# Side-chain edits in a minibinder against a MarR family protein

The target is a MarR family protein from Anaerosporobacter. Its binding site is mostly helical, with nonpolar patches bordered by charged residues and a long loop.

Target sequence: MGEVEISYGQELIEVISKLHGMKRRSKGFGELSQMEGMILFYLDHNLSEENTLGIKVSLITKDLDIPKPTTSKVLNSLEEKGYILRKIDRSDRRVTYISVTEEGYAYIKKIRDIRDQYVIDLMSKLGEHDAKELIRIIDKLYLIVTGEQV

The binder has 71 residues in three helices and starts as: SPRREYKALLIVTAMALIRMTAPLARRRGPGSPAAKRFRRLKFRFEAAFGYSSTDELEEIVDELIELFGEL

Modelled complex:
């Protein structure tokens, strides 16, 4: 009982350790900084047909817990790069709305397509059966973690 | 290429961690420090492919593991 069941846990720990041991430093220069990318994808997630004016700058700072000066600098950079639009509320000039431009959405789509292709390629190499099992197991772990065991 | 497969493995790992961490962070409240930290990590992950850097993905995975363990 104990040694066999403990070995599944030990095997998992060893796989995780191999992932950490595969760590490599690599140079990467992207078009956007870490903070620029984070805010741009936040905007995409939170923009909807219901908020056609855009997202308030104050909501960005609140939801992401980023200092106002930092948020302002990042928004200025994204605007300069043509990825966002800024609209000042006509009735209260202290309120600024942010929306994503057509170029910004094209950039977001490009990045998502690249990510999706990496995942598709890996899942293809895993094979349909094992890929479906991986998804099933992740869903099962989700239920265990949230306390809704089935 | 081992580099491509490694990057894909980091992506899948991050996606799984995000799925499992999201409800735990949400239980702390949408305005909680944990929920805000989680949102920063999630959106950093979504943006990471614009950097062409596995260092960013590795860092995100490490931080997600840390957050998950705290929750």
């Amino acid at each position: 009982m104990g040694e066999v069941e403990i070995s599944y846990g030990q095997e998992l720990i060893e796989v995780i350790s191999k992932l950490h041991g595969m760590k490599r430093r690599s140079k990467g220069f992207g078009e956007l900084s870490q903070m620029e990318g984070m805010i741009l994808f936040y905007l995409d997630h939170n923009l909807s047909e219901e908020n056609t004016l855009g997202i308030k700058v104050s909501l960005i700072t609140k939801d992401l817990d980023i200092p106002k000066p930092t948020t302002s600098k990042v928004l200025n950079s994204l605007e300069e790069k043509g990825y966002i639009l800024r609209k000042i509320d006509r009735s209260d000039r202290r309120v600024t709305y942010i929306s994503v431009t057509e170029e910004g959405y094209a950039y977001i789509k490009k990045i998502r397509d690249i990510r999706d292709q990496y995942v598709i390629d890996l899942m293809s190499k895993l094979g349909e059966h094992d890929a479906k099992e991986l998804i099933r197991i992740i869903d099962k772990l989700y239920l265990i973690v949230t306390g809704e065991q089935v | 290429s081992p580099r491509r497969e490694y990057k894909a493995l980091l992506i899948v790992t991050a996606m799984a961690l995000i799925r499992m961490t999201a409800p735990l962070a949400r239980r702390r409240g949408p305005g909680s420090p944990a929920a805000k930290r989680f949102r920063r990590l999630k959106f950093r992950f979504e943006a990471a492919f614009g950097y062409s850097s596995t260092d960013e993905l590795e860092e995100i995975v490490d931080e997600l593991i840390e957050l998950f363990g705290e929750l």

All structures and effects here are computed, not measured, and come from comparing predicted interfaces. Each design is made from the running best and judged against it.

## Arg27→Ser

Binder Arg27, on helix 1, only grazes target Val145. With serine, predicted affinity is about the same. Ser27 makes no lasting contact, which suggests the original one matters little.

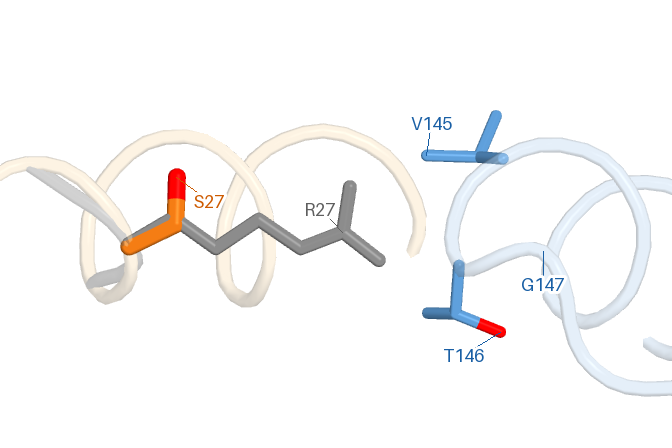
Arg27→Ser, with the old side chain gray, the new one orange, and target Val145, Thr146 and Gly147 blue. Throughout, dashed lines are the polar contacts of just the one model drawn; the description keeps to bonds found in a majority of the models.

## Arg44→Ser

On binder helix 2, Arg44 lies against target Gln34 and Met38. The serine design is a better predicted binder and becomes the running best.

Ser44 hardly reaches either residue. Meanwhile, binder Phe49 trades target Ile111 for packing and a backbone hydrogen bond with Phe29, and binder Glu56 loses its hydrogen bond to target Gln34. Removing a bulky side chain may let the binder settle differently against the target loop.

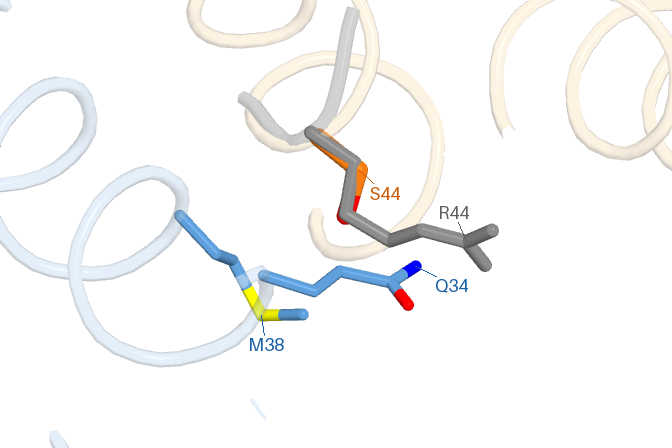
Arg44→Ser beside target Gln34 and Met38.

## Lys42→His

Binder Lys42, also on helix 2, brushes target His45. Histidine leaves the ranking essentially unchanged. It finds no steady partner, so this position appears peripheral.

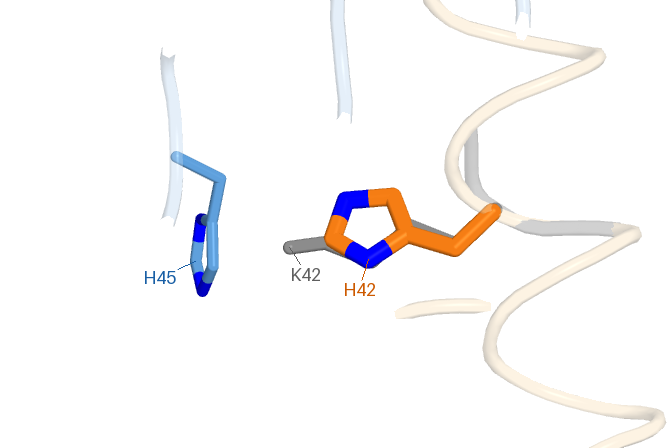
Lys42→His near target His45.

## Thr21→Ile

Thr21, on binder helix 1, has no consistent contact with the target. Isoleucine is expected to neither help nor hurt. It makes no steady contact either, so its extra nonpolar surface presumably adds nothing to the interface.

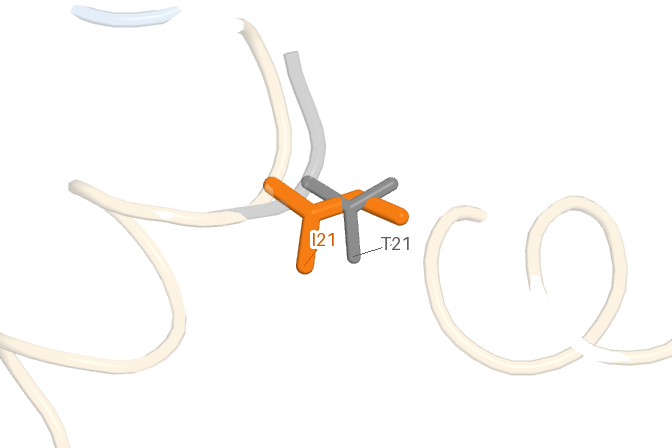
Thr21→Ile, with no target residue near enough to draw.

## Glu5→Asp and Ala16→Val

Both edits are on binder helix 1, where Glu5 forms a salt bridge with target Lys125 and Ala16 rests on target Ile138. Predicted affinity rises, and both are carried forward.

Asp5 keeps the salt bridge and Val16 stays on Ile138, while binder Met20 now reaches target Ile138 and Tyr142. Fuller nonpolar packing may outweigh the loss of binder Asp55's salt bridge to target Arg25 and binder Phe49's backbone bond to target Phe29. Neither edit can be credited alone.

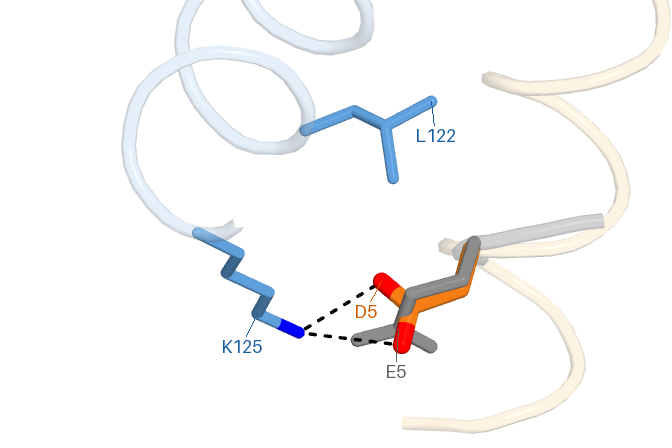
Glu5→Asp with target Leu122 and Lys125.

## Arg40→Lys and Thr54→Met

Arg40, on binder helix 2, lies across target Met38 and Leu64, hydrogen-bonds to the Leu64 backbone and forms a salt bridge with Asp65. Thr54, on binder helix 3, hydrogen-bonds to target Ser26. The double edit ranks worse and is dropped.

Lys40 keeps the packing but neither polar interaction, while Met54 contacts target Ser26 and Gly28. Arginine's broad guanidinium group may span two partners where lysine cannot, though the methionine could share the blame.

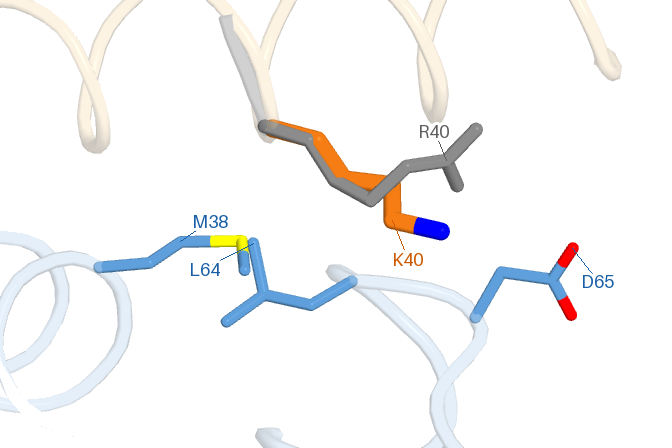
Arg40→Lys among target Met38, Leu64 and Asp65.

## Val16→Glu and Arg19→Val

On binder helix 1, Val16 meets target Ile138, while Arg19 forms a salt bridge with target Asp139 and leans on Tyr142. This design is a far poorer predicted binder.

Val19 still touches Tyr142, but the bridge is gone, and Glu16 puts a charge against nonpolar Ile138. Binder Met20 also loses Ile138 and Tyr142. Either edit could be costly, and this design cannot separate them.

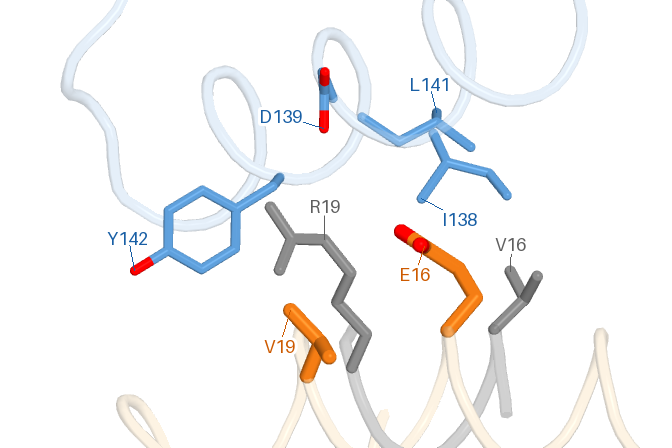
Val16→Glu and Arg19→Val with target Ile138, Asp139, Leu141 and Tyr142.

## Arg19→Leu

Here binder Arg19, the partner of target Asp139 and Tyr142, changes alone. Predicted affinity falls sharply. Leucine retains the tyrosine contact but cannot pair with the aspartate, and binder Met20 leaves target Ile138. Nonpolar contact is apparently no substitute for the salt bridge.

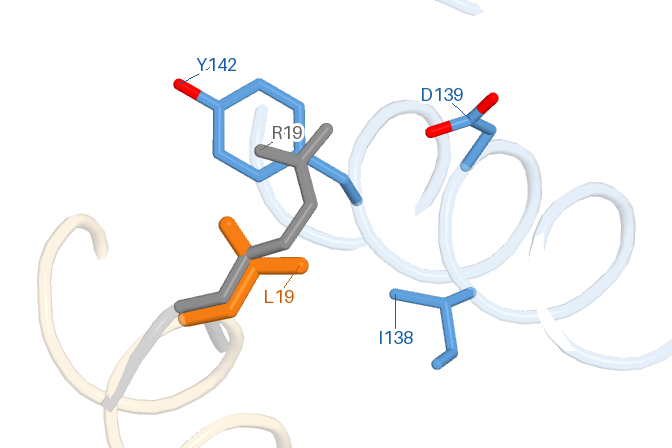
Arg19→Leu with target Ile138, Asp139 and Tyr142.

## Gly50→Leu

Gly50 ends binder helix 2, its backbone hydrogen-bonded to target Tyr107 and the backbones of Glu31 and Leu32. The leucine design is expected to be a weaker binder.

Leu50 touches target Leu32, Tyr107 and Ile111, but its backbone now bonds to Gly30 instead, and binder Phe49 loses target Phe29 and Arg115. Glycine probably permits a close backbone approach that a large side chain disturbs.

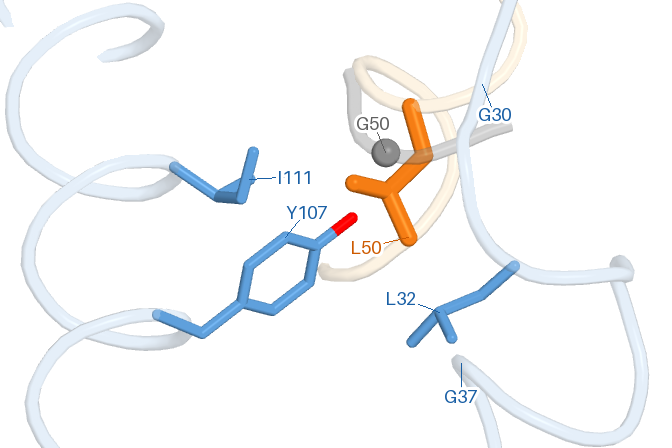
Gly50→Leu among target Gly30, Leu32, Gly37, Tyr107 and Ile111.

## Arg19→Ala

This edit trims binder Arg19, which engages target Asp139 and Tyr142, to a methyl group. The design ranks worse. Ala19 scarcely reaches Tyr142 and, like valine and leucine, lacks the salt bridge, the likely common cost. The contacts do not clearly explain why alanine is tolerated better than leucine.

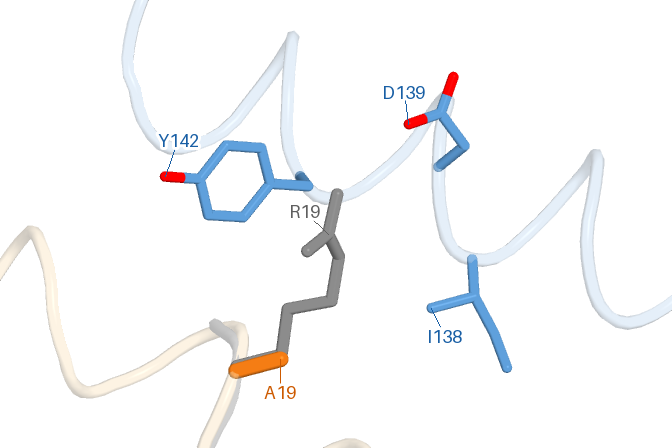
Arg19→Ala with target Ile138, Asp139 and Tyr142.

## Glu58→Trp

Glu58, on binder helix 3, has only slight contact with target Lys23 and Arg24. With tryptophan, predicted affinity holds roughly level, and the edit is not kept. The ring lies against target Leu19, His20 and Lys23, but binder Tyr51 and Glu56 lose contacts, perhaps cancelling the gain.

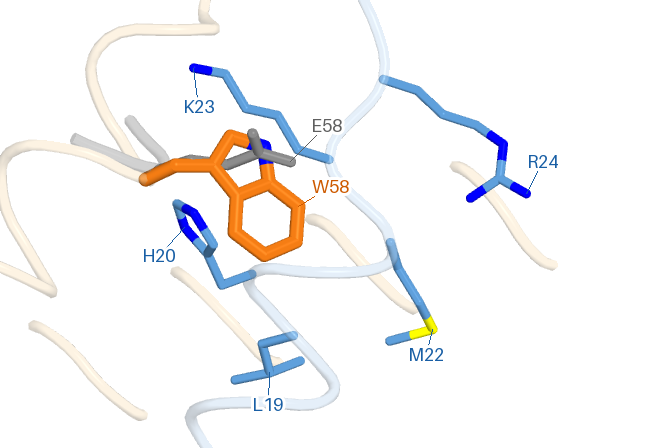
Glu58→Trp beside target Leu19, His20, Met22, Lys23 and Arg24.

## Pro2→Gln

Pro2, at the start of binder helix 1, skims target Arg24. The glutamine design ranks about the same. Gln2 has no persistent partner, consistent with a position at the edge of the interface.

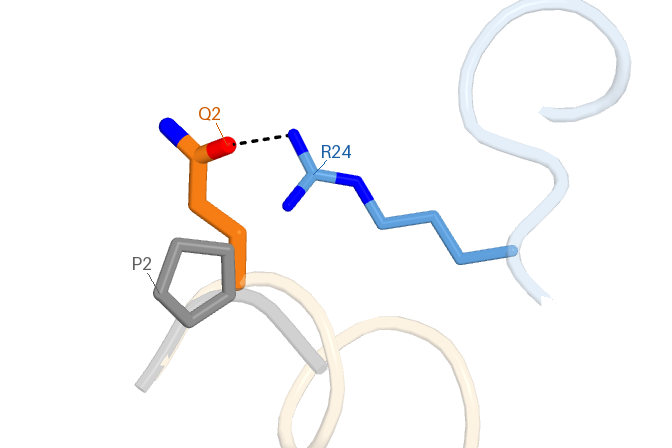
Pro2→Gln near target Arg24.

## Ser53→Thr

Ser53, in the binder loop between helices 2 and 3, lightly touches target Gly28. Threonine gives a comparable predicted binder, so serine stays. Thr53 sits against target Lys27 and Gly28, but binder Tyr51 and Ser52 lose backbone hydrogen bonds to the target loop, possibly an even trade.

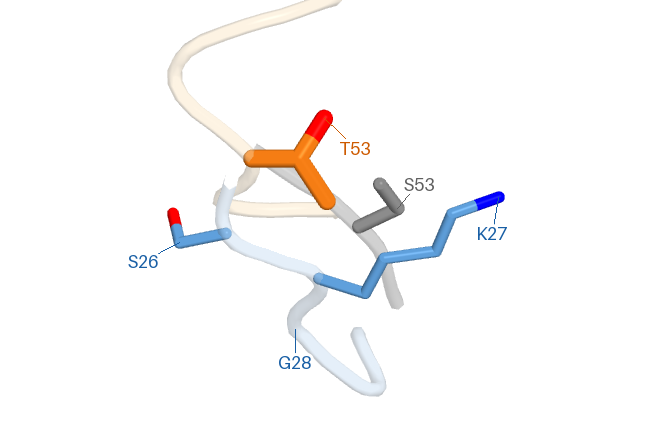
Ser53→Thr with target Ser26, Lys27 and Gly28.

## Ser53→Leu

The same binder serine, next to target Gly28, now becomes leucine. This edit is expected to hurt. Leu53 makes only glancing contact with target Ser26, Lys27 and Gly28, and binder Gly50 loses its backbone bonds to target Glu31 and Leu32. The loop seems to accommodate a small polar residue more easily than a larger nonpolar one.

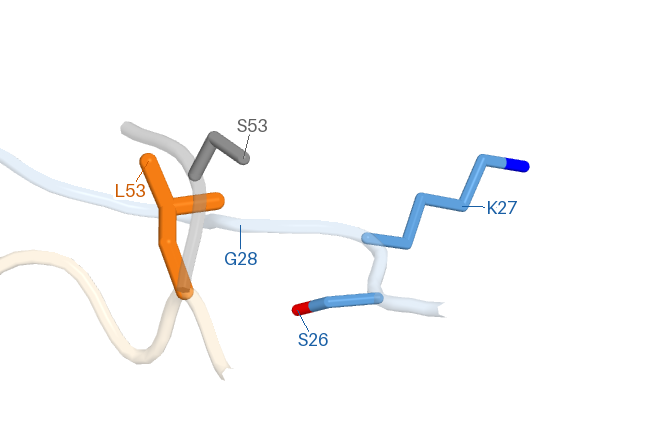
Ser53→Leu with target Ser26, Lys27 and Gly28.

## Phe49→Val

Phe49, on binder helix 2, contacts target Phe29, Ile114, Arg115 and Tyr118. The valine design is expected to be a stronger binder and becomes the running best.

Val49 nestles against target Ile111, Ile114 and Arg115. Binder Met15 reaches Arg115 as binder Ile11 and Phe45 leave it, and binder Tyr51 gains a hydrogen bond to the target Leu32 backbone. The compact side chain may fit this patch better and let its neighbours repack.

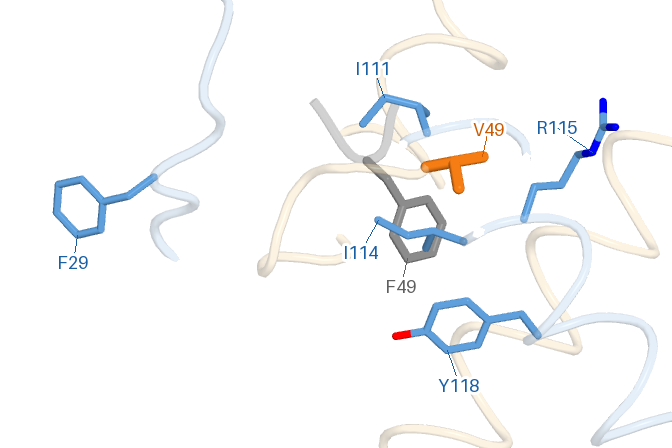
Phe49→Val among target Phe29, Ile111, Ile114, Arg115 and Tyr118.

## Asp55→Gln

Asp55, on binder helix 3, is only marginally in contact with target Arg24, Arg25 and Ser26. Predicted affinity hardly moves with glutamine, and aspartate stays. Gln55 has no stable partner, so the position probably contributes little here.

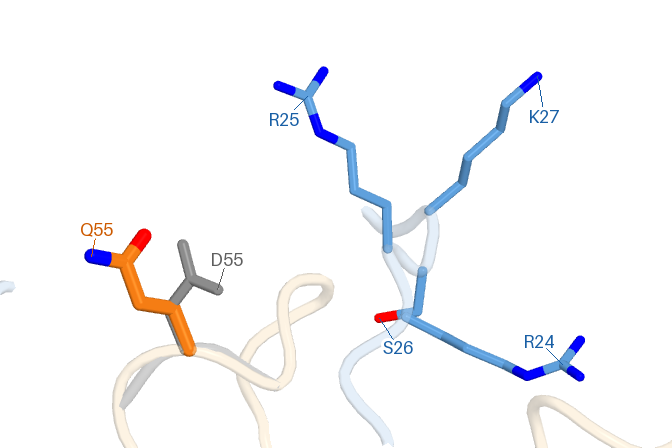
Asp55→Gln near target Arg24, Arg25, Ser26 and Lys27.

## The best design

The best design carries Glu5→Asp, Ala16→Val, Arg44→Ser and Phe49→Val. It is a far better predicted binder than the start, and its interface is modelled with confidence.

Final sequence: SPRRDYKALLIVTAMVLIRMTAPLARRRGPGSPAAKRFRRLKFSFEAAVGYSSTDELEEIVDELIELFGEL

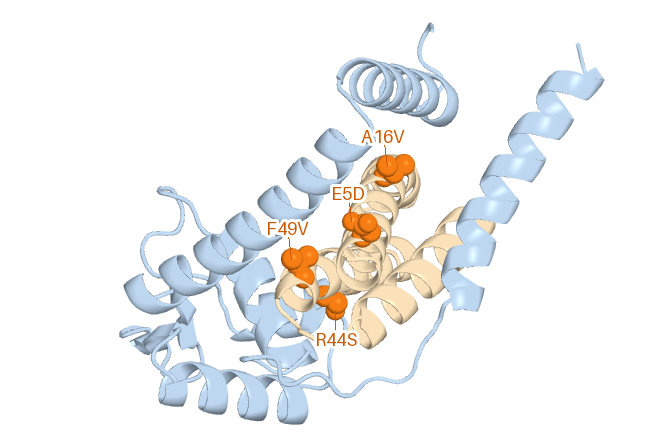
The final complex, with the target pale blue, the binder pale orange and side chains that differ from the start as orange spheres.

## What this target wants from a binder

On binder helix 1, the predictions favor arginine at 19, paired with target Asp139, beside nonpolar Val16 and Met20 over the target's Ile138 patch. Valine at 16 is supported only together with aspartate at 5, which pairs with target Lys125.

On helix 2, they favor small serine at 44, compact valine at 49 and glycine at 50. Arginine at 40, spanning target Leu64 and Asp65, also looks preferable, though that rests on a double edit. Binder Phe43, against target Met38, Phe41, Tyr42 and His45, and binder Tyr51, bonded to the target loop, are prominent in the model but untested by edits.

The predictions disfavor nonpolar replacements at 19, leucine at 50 or 53 where the backbones meet, and possibly an acid at 16. They are indifferent to the edits at 2, 21, 27, 42, 55 and 58. Overall, they reward a close fit that preserves the key salt bridges and backbone pairing more than added bulk.